Nanobody variants against a ChsH2 C-terminal OB-fold domain-containing protein

The target is a ChsH2 C-terminal OB-fold domain-containing protein from Leptospiraceae.

Target sequence: MNTSGELGRTIPAVKCKDCGTPHPKGIAACPACGSMNLEDYEARGTGAIYTYSVNTFVPMGKHKARAPYCMAVVETDDKMRITAIVEMPDANTAKIGDKVQFKAYEDKLTPIFERV

Starting nanobody, numbered sequentially along the chain: QVQLVESGGGSVQAGGSLRLSCAASGYTSFISITGWFRQAPGKEREGVAALRRSDGSTYYADSVKGRFTVSLDNAKNTVYLQMNSLKPEDTALYYCAATFFNYDVFEPALLYLYWGQGTQVTVSA

Backbone model:
Amino acid sequence: MNTSGELGRTIPAVKCKDCGTPHPKGIAACPACGSMNLEDYEARGTGAIYTYSVNTFVPMGKHKARAPYCMAVVETDDKMRITAIVEMPDANTAKIGDKVQFKAYEDKLTPIFERV
Amino acid sequence: QVQLVESGGGSVQAGGSLRLSCAASGYTSFISITGWFRQAPGKEREGVAALRRSDGSTYYADSVKGRFTVSLDNAKNTVYLQMNSLKPEDTALYYCAATFFNYDVFEPALLYLYWGQGTQVTVSA
Repeated sequence: MNTSGELGRTIPAVKCKDCGTPHPKGIAACPACGSMNLEDYEARGTGAIYTYSVNTFVPMGKHKARAPYCMAVVETDDKMRITAIVEMPDANTAKIGDKVQFKAYEDKLTPIFERV
Repeated sequence: QVQLVESGGGSVQAGGSLRLSCAASGYTSFISITGWFRQAPGKEREGVAALRRSDGSTYYADSVKGRFTVSLDNAKNTVYLQMNSLKPEDTALYYCAATFFNYDVFEPALLYLYWGQGTQVTVSA
């Protein structure tokens, strides 16, 4: 098994050195324990929708996501919880447990997953 | 940890004004976005306004644009919601919320990590 085919796409992230909890990038302190001791971490890019909402209006802000869109907390296979947009053909078909794969960070740090 | 405490709610007649305050304590320098939400009886919680601390930019739901203004006092770690030209449909429990994450979409409640207990605003006809 080659190493490039063994793992899915990874997510650039951080891990708290004091409590061990992984988190998305873009923070200066651990939301779980308040520690500023964060190290770079490559999180698993595969996971599932943990909870979600479907937003039916154009977002408040500069982001141009097409309504309706699915905003979800994704739990990655290595147990990072990350709030992200989950792309799918019809956002109204989103459900808890849908399998997802990390796609990219959008240019304003918004993580994007796609339903697989 | 961040703690958020809302104040400034109350009862006013239509056309009146109120200013809500959201005082933050704890790891406040790491807050990226503070948002205001409201929930009327029998309705879903909805985003009202938000402020990004890094550049001071502000965002508003269409239903409140031109009437509500969000602002920040960095020295007091307090975000304000100035509500003018109040209408009976603005009656709701108002919450402030905060996140460490810097997103470009502000209204979904799932973005926010910390929440206050809420302050009631009642607008009579």

All structures and binding changes described here are a computational model's predictions, not experimental observations.

1. What does Y103N, in the nanobody's CDR3, do to binding? Prediction: The variant scores below the starting sequence, which remains the parent. A large aromatic side chain gives way to a short polar amide. Neither design has a reliable placement on the target, so the drop cannot be traced to a contact.

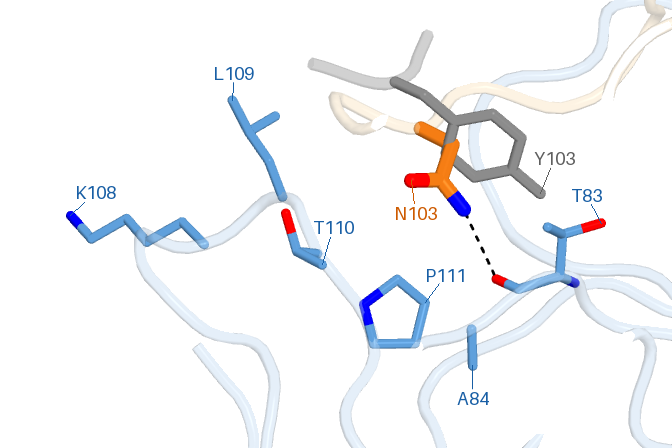
Y103N near target T83, L109, T110 and P111, with the old side chain gray, the new one orange and target residues blue. Each close-up shows one of several predicted models, with close polar atoms joined by dashes; only those that persist from model to model count as bonds in the text.

2. How does L111V, further along CDR3, fare? Prediction: It is computed to be unfavorable. Valine is hydrophobic like leucine, but it is shorter and branches closer to the backbone. With both complexes uncertain, it is unclear whether reach or shape matters here.

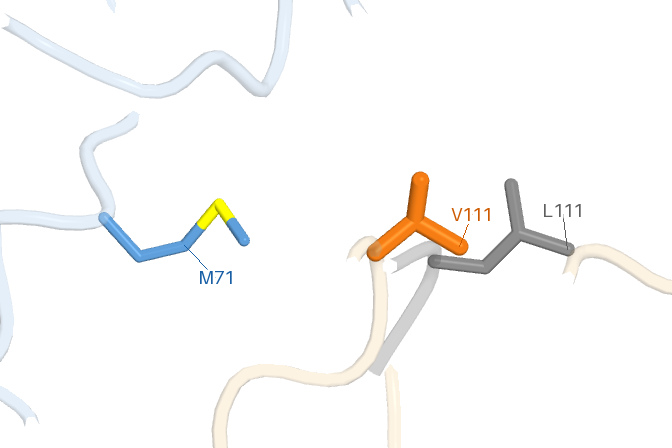
L111V beside target M71, with the parent laid onto the variant's pose.

3. What follows from the CDR3 mutation D104E? Prediction: Glutamate scores below aspartate. The negative charge is preserved and extends one methylene further from the backbone. Even a conservative change can thus be costly, though no dependable binding geometry shows why.

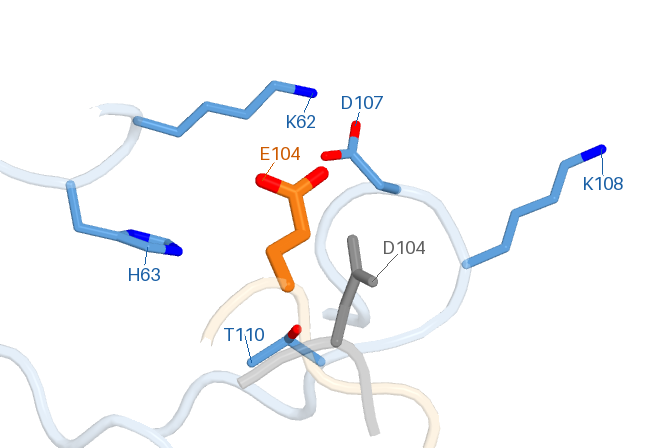
D104E among target K62, H63, D107, K108 and T110.

4. How do Y103I and L110T, both in CDR3, perform together? Prediction: The pair is computed to be unfavorable. One mutation removes an aromatic ring, and the other replaces leucine with a smaller, more polar residue. Their effects cannot be separated, and neither design settles into a clear position on the target.

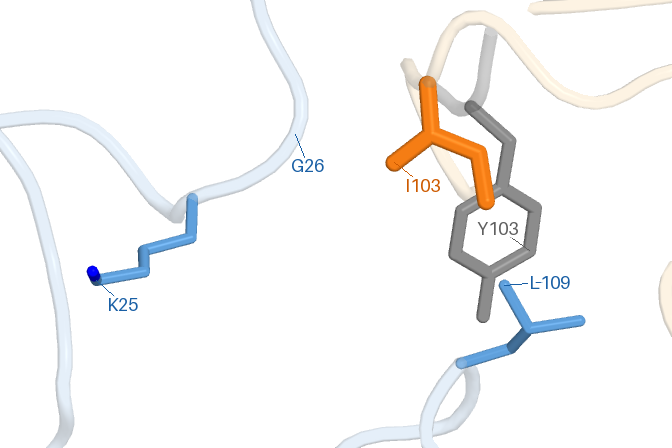
Y103I near target K25, G26 and L109, with the parent superimposed on the variant's pose.

5. What is the effect of Y114W, at the end of CDR3? Prediction: The variant scores below the parent sequence. Tryptophan offers a larger ring system and gives up tyrosine's hydroxyl. The contacts of both residues are too uncertain to explain the result.

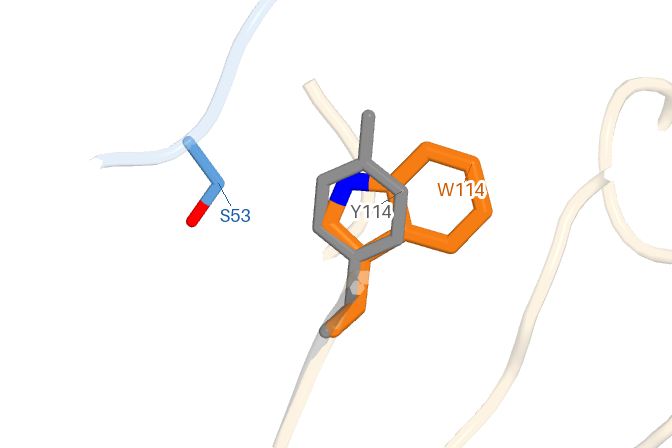
Y114W beside target S53, with the parent overlaid on the variant's pose.

6. How does CDR3 respond to Y103R? Prediction: This mutation is computed to be unfavorable. Arginine puts a flexible, positively charged chain in place of the ring. Since asparagine also scores below tyrosine, the position may prefer an aromatic residue, although these designs provide no trustworthy interface to check that against.

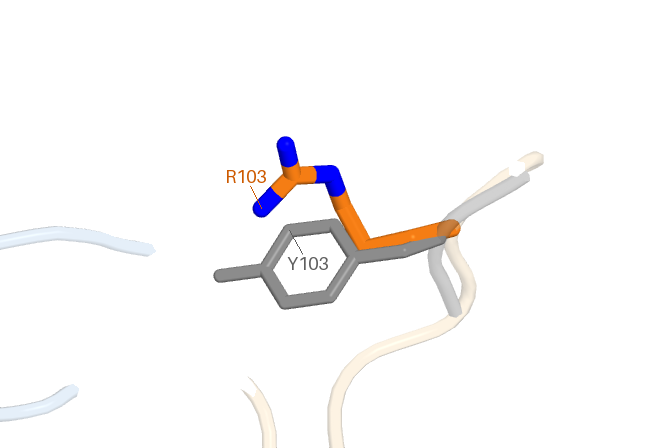
Y103R with the parent laid onto the variant's pose and no target residue near enough to draw.

7. What happens with L111Y in CDR3? Prediction: Tyrosine scores below leucine. The side chain becomes larger and aromatic and gains a hydroxyl. How the nanobody sits on the target is unresolved with either residue.

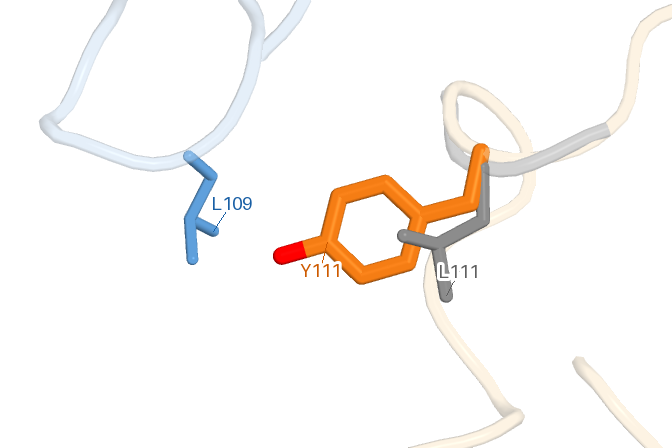
L111Y beside target L109, with the parent superimposed on the variant's pose.

8. What comes of combining Y59S in CDR2 with L110S in CDR3? Prediction: The combination is computed to be unfavorable. Two bulky side chains become small and polar, which may remove useful nonpolar surface. Neither complex is modelled reliably, and neither mutation can be blamed alone.

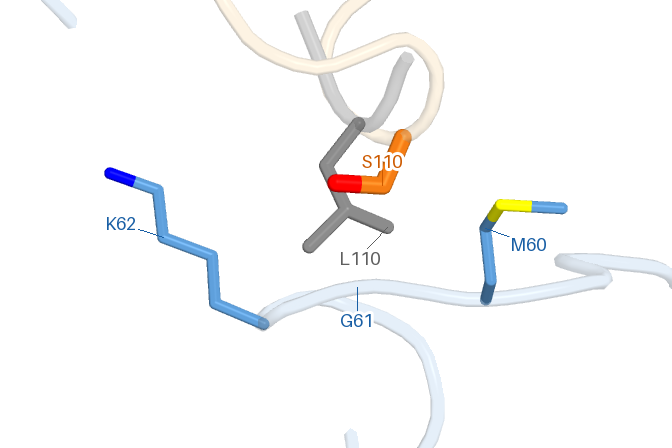
L110S near target M60, G61 and K62, with the parent overlaid on the variant's pose.

9. Where does the CDR3 pair F106I and L111A stand? Prediction: It scores below the parent sequence. Both positions stay nonpolar but shrink, and position 106 loses its ring. The binding mode is uncertain before and after, and each mutation's share of the loss is unknown.

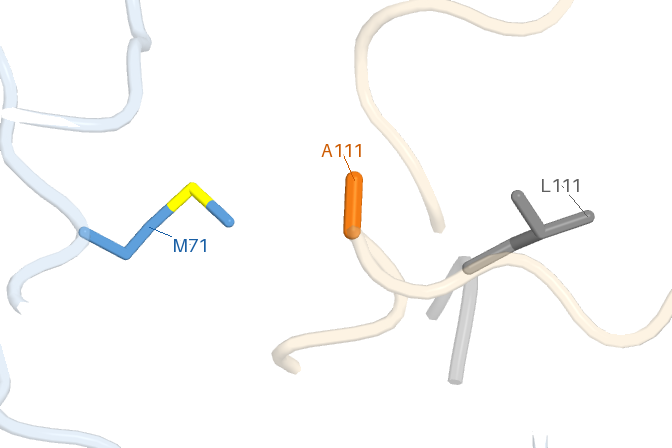
L111A beside target M71, with the parent laid onto the variant's pose.

10. How does L111H, in CDR3, compare with the parent? Prediction: It is computed to be unfavorable, so the starting sequence is still the parent. Histidine introduces a polar ring. Valine and tyrosine also score below leucine, suggesting that its particular aliphatic shape suits the position, but no credible contacts confirm this.

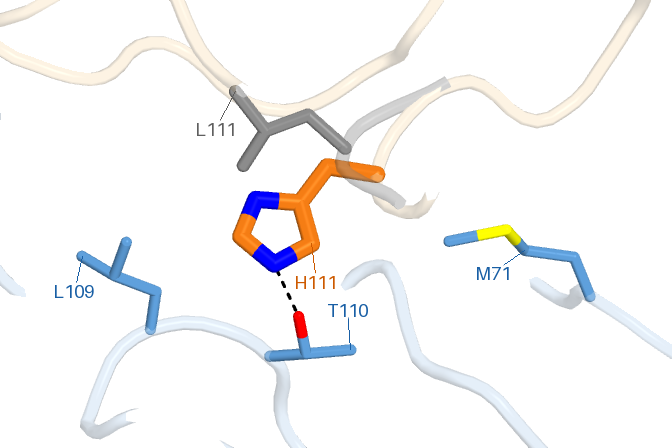
L111H near target M71, L109 and T110, with the parent superimposed on the variant's pose.

11. What do Y27W in CDR1 and F101Y in CDR3 do together? Prediction: The variant scores far above the parent sequence, and both mutations are carried forward. The nanobody now takes a well-defined position on the target. Its W27 lies against the target loop residues A32, C33 and G34, whose small size plausibly lets a broad ring approach closely. Its Y101 rests on target P24 and I27, nonpolar partners suited to an aromatic face. Either mutation, or both, could account for the gain.

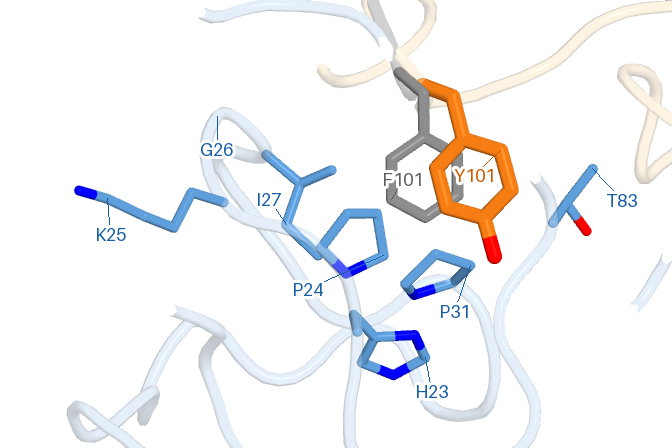
F101Y among target residues including P24, I27, P31 and T83.

12. What does Y101I do in CDR3? Prediction: It is computed to be strongly unfavorable and is not kept. The parent's Y101 contacts target P24 and I27, whereas with isoleucine the nanobody has no reliable placement. A branched aliphatic chain apparently cannot stand in for tyrosine, though this does not reveal whether the ring, the hydroxyl or both are needed.

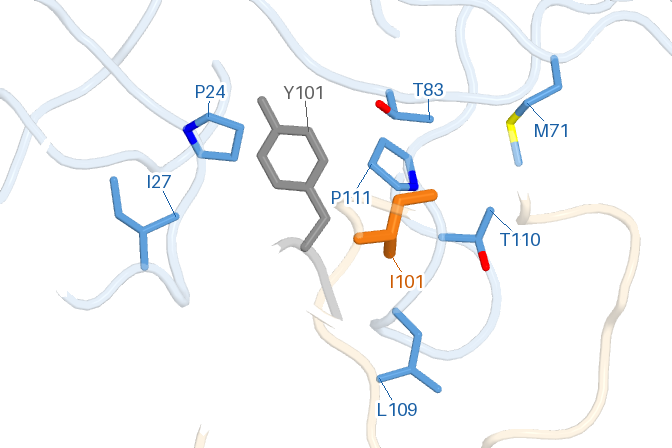
Y101I with target residues including P24, I27, M71 and T83.

13. How does the CDR3 mutation E107P turn out? Prediction: It scores far below the parent sequence, which is retained. The nanobody's E107 lies against Y69, on a target strand, and forms a hydrogen bond with it. With proline, the whole binding arrangement becomes uncertain. Proline's side chain cannot make that bond and also constrains the backbone, so both effects may contribute.

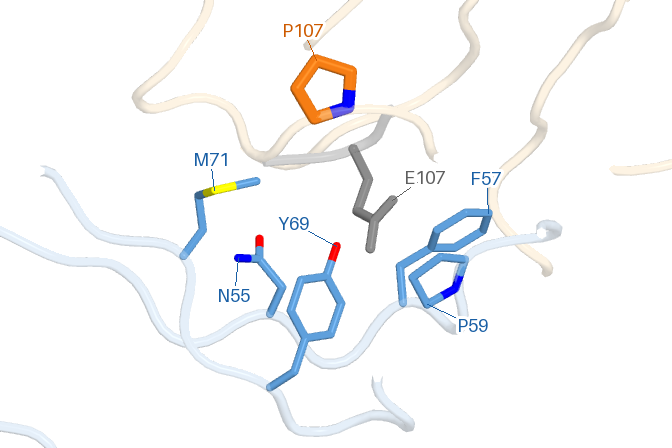
E107P near target F57, P59, Y69 and M71, with the variant laid onto the parent's pose.

14. What is the result of F30G in CDR1? Prediction: The mutation is computed to be favorable and joins the parent sequence. F30 sits against the target loop residues A29 and M36, while G30 only grazes A29. The nanobody's Y101 also loses its contact with target I27. These losses do not explain a gain, though less bulk or a freer backbone might help CDR1 settle.

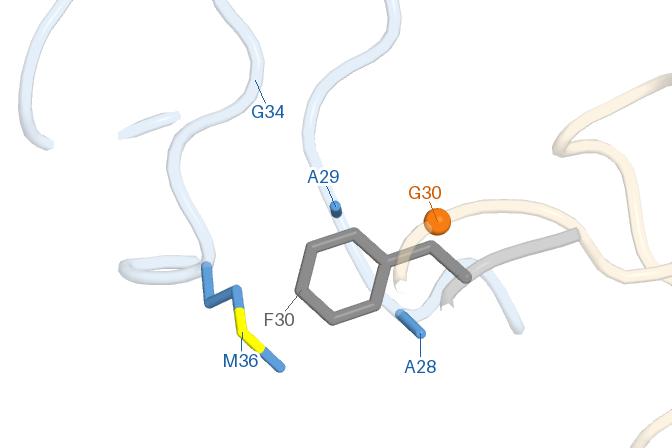
F30G beside target A28, A29, G34 and M36.

15. What does E107I, in CDR3, change? Prediction: The variant scores below the parent sequence and is set aside. In this parent, E107 nestles against target P59 and Y69 and hydrogen-bonds to Y69 and the backbone of M60. Isoleucine merely brushes target V58, and its inability to make side-chain hydrogen bonds is a likely cause of the drop. Two salt bridges also disappear, from nanobody D62 to target K64 and from nanobody D104 to target K62.

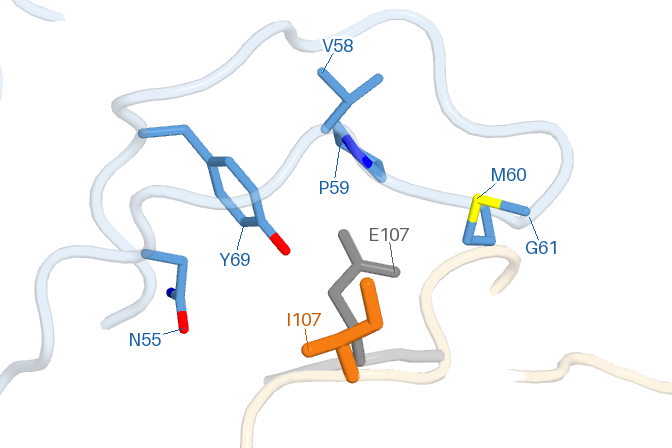
E107I among target residues including V58, P59, M60 and Y69.

16. How does E107N fare at the same position? Prediction: It scores about level with the parent sequence, which keeps E107. Asparagine preserves the hydrogen bonds to target Y69 and the M60 backbone, adds one to the V58 backbone, and lies against P59 and M60. Hydrogen bonding therefore seems to matter more here than negative charge. The same two salt bridges are lost, perhaps offset by new contacts: nanobody E44 hydrogen-bonds to target T56, nanobody Y59 meets target G61, and nanobody D104 forms a backbone-to-backbone hydrogen bond with target K62.

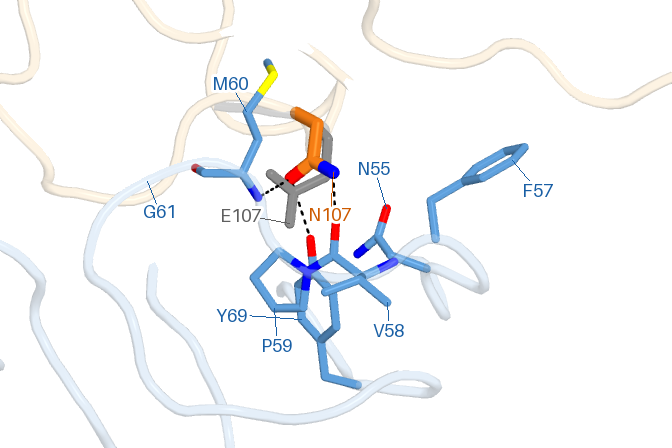
E107N among target residues including V58, P59, M60, G61 and Y69.

17. What happens with L113Q in CDR3? Prediction: The variant scores above the parent sequence and replaces it. Both leucine and glutamine rest on P31 in a target loop, so the local contact does not explain the difference. Elsewhere, nanobody V105 gains contacts with target Y69 and T110, which may reflect a better-seated CDR3. The salt bridges to target K62 and K64 are lost here too, suggesting that they are dispensable.

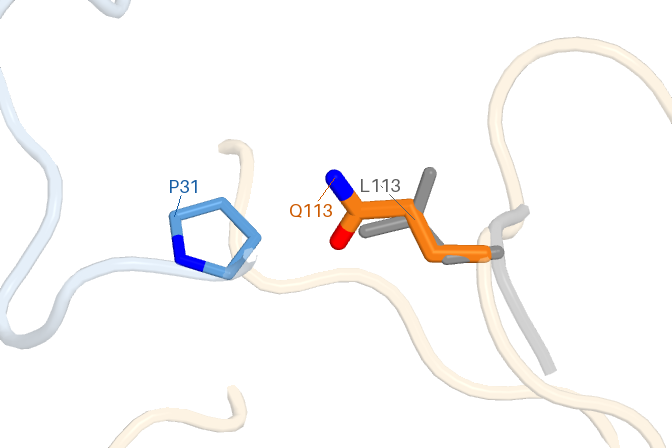
L113Q beside target P31.

The best design overall carries Y27W, F30G, F101Y and L113Q. It scores far above the starting sequence in predicted binding, and its interface is modelled with confidence.

Final sequence: QVQLVESGGGSVQAGGSLRLSCAASGWTSGISITGWFRQAPGKEREGVAALRRSDGSTYYADSVKGRFTVSLDNAKNTVYLQMNSLKPEDTALYYCAATFYNYDVFEPALLYQYWGQGTQVTVSA

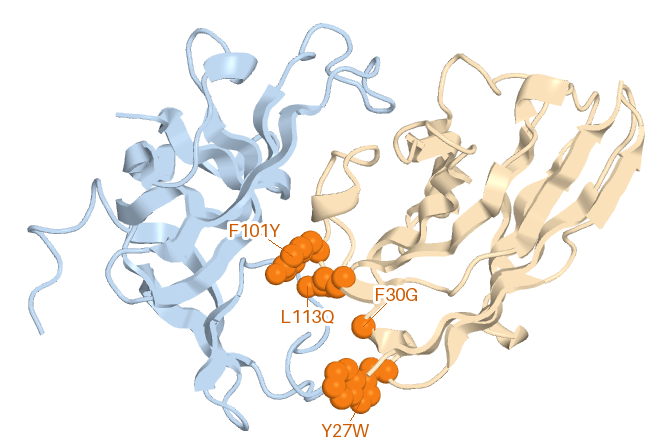
The whole final complex, with the target pale blue, the nanobody pale orange and side chains that differ from the start shown as orange spheres.

Against this target, the predictions favor an interface carried mainly by CDR3, with aromatic side chains covering the target loop from P24 to G34. In the final model, nanobody F100 lies on target A29, C30 and P31, while Y114 hydrogen-bonds to the P31 backbone and W27, from CDR1, covers A32 to G34. The nanobody's Y101 and Y103 share target P24 and T83, and Y103 also reaches T110 and P111 and hydrogen-bonds to the T83 backbone.

On the target's strands, the model favors nonpolar partners: nanobody V105, P108 and L110 gather around target M71, with L110 extending to Y52, A72 and V73. Nanobody Y59 and F106 cover target M60 and G61. Position 107 appears to need a polar side chain, such as glutamate or asparagine, that can hydrogen-bond to target Y69 and the M60 backbone. Glycine is preferred to phenylalanine at nanobody position 30, and glutamine to leucine at 113.

The predictions argue against proline or isoleucine at 107 and isoleucine at 101. With less structural support, they also favor leaving the nanobody's Y103, D104, L111 and Y114 in place. Charge pairing seems less important than packing and hydrogen bonds, since the best design tolerates like charges close together, with its K65 near target K64 and its D104 near target D107.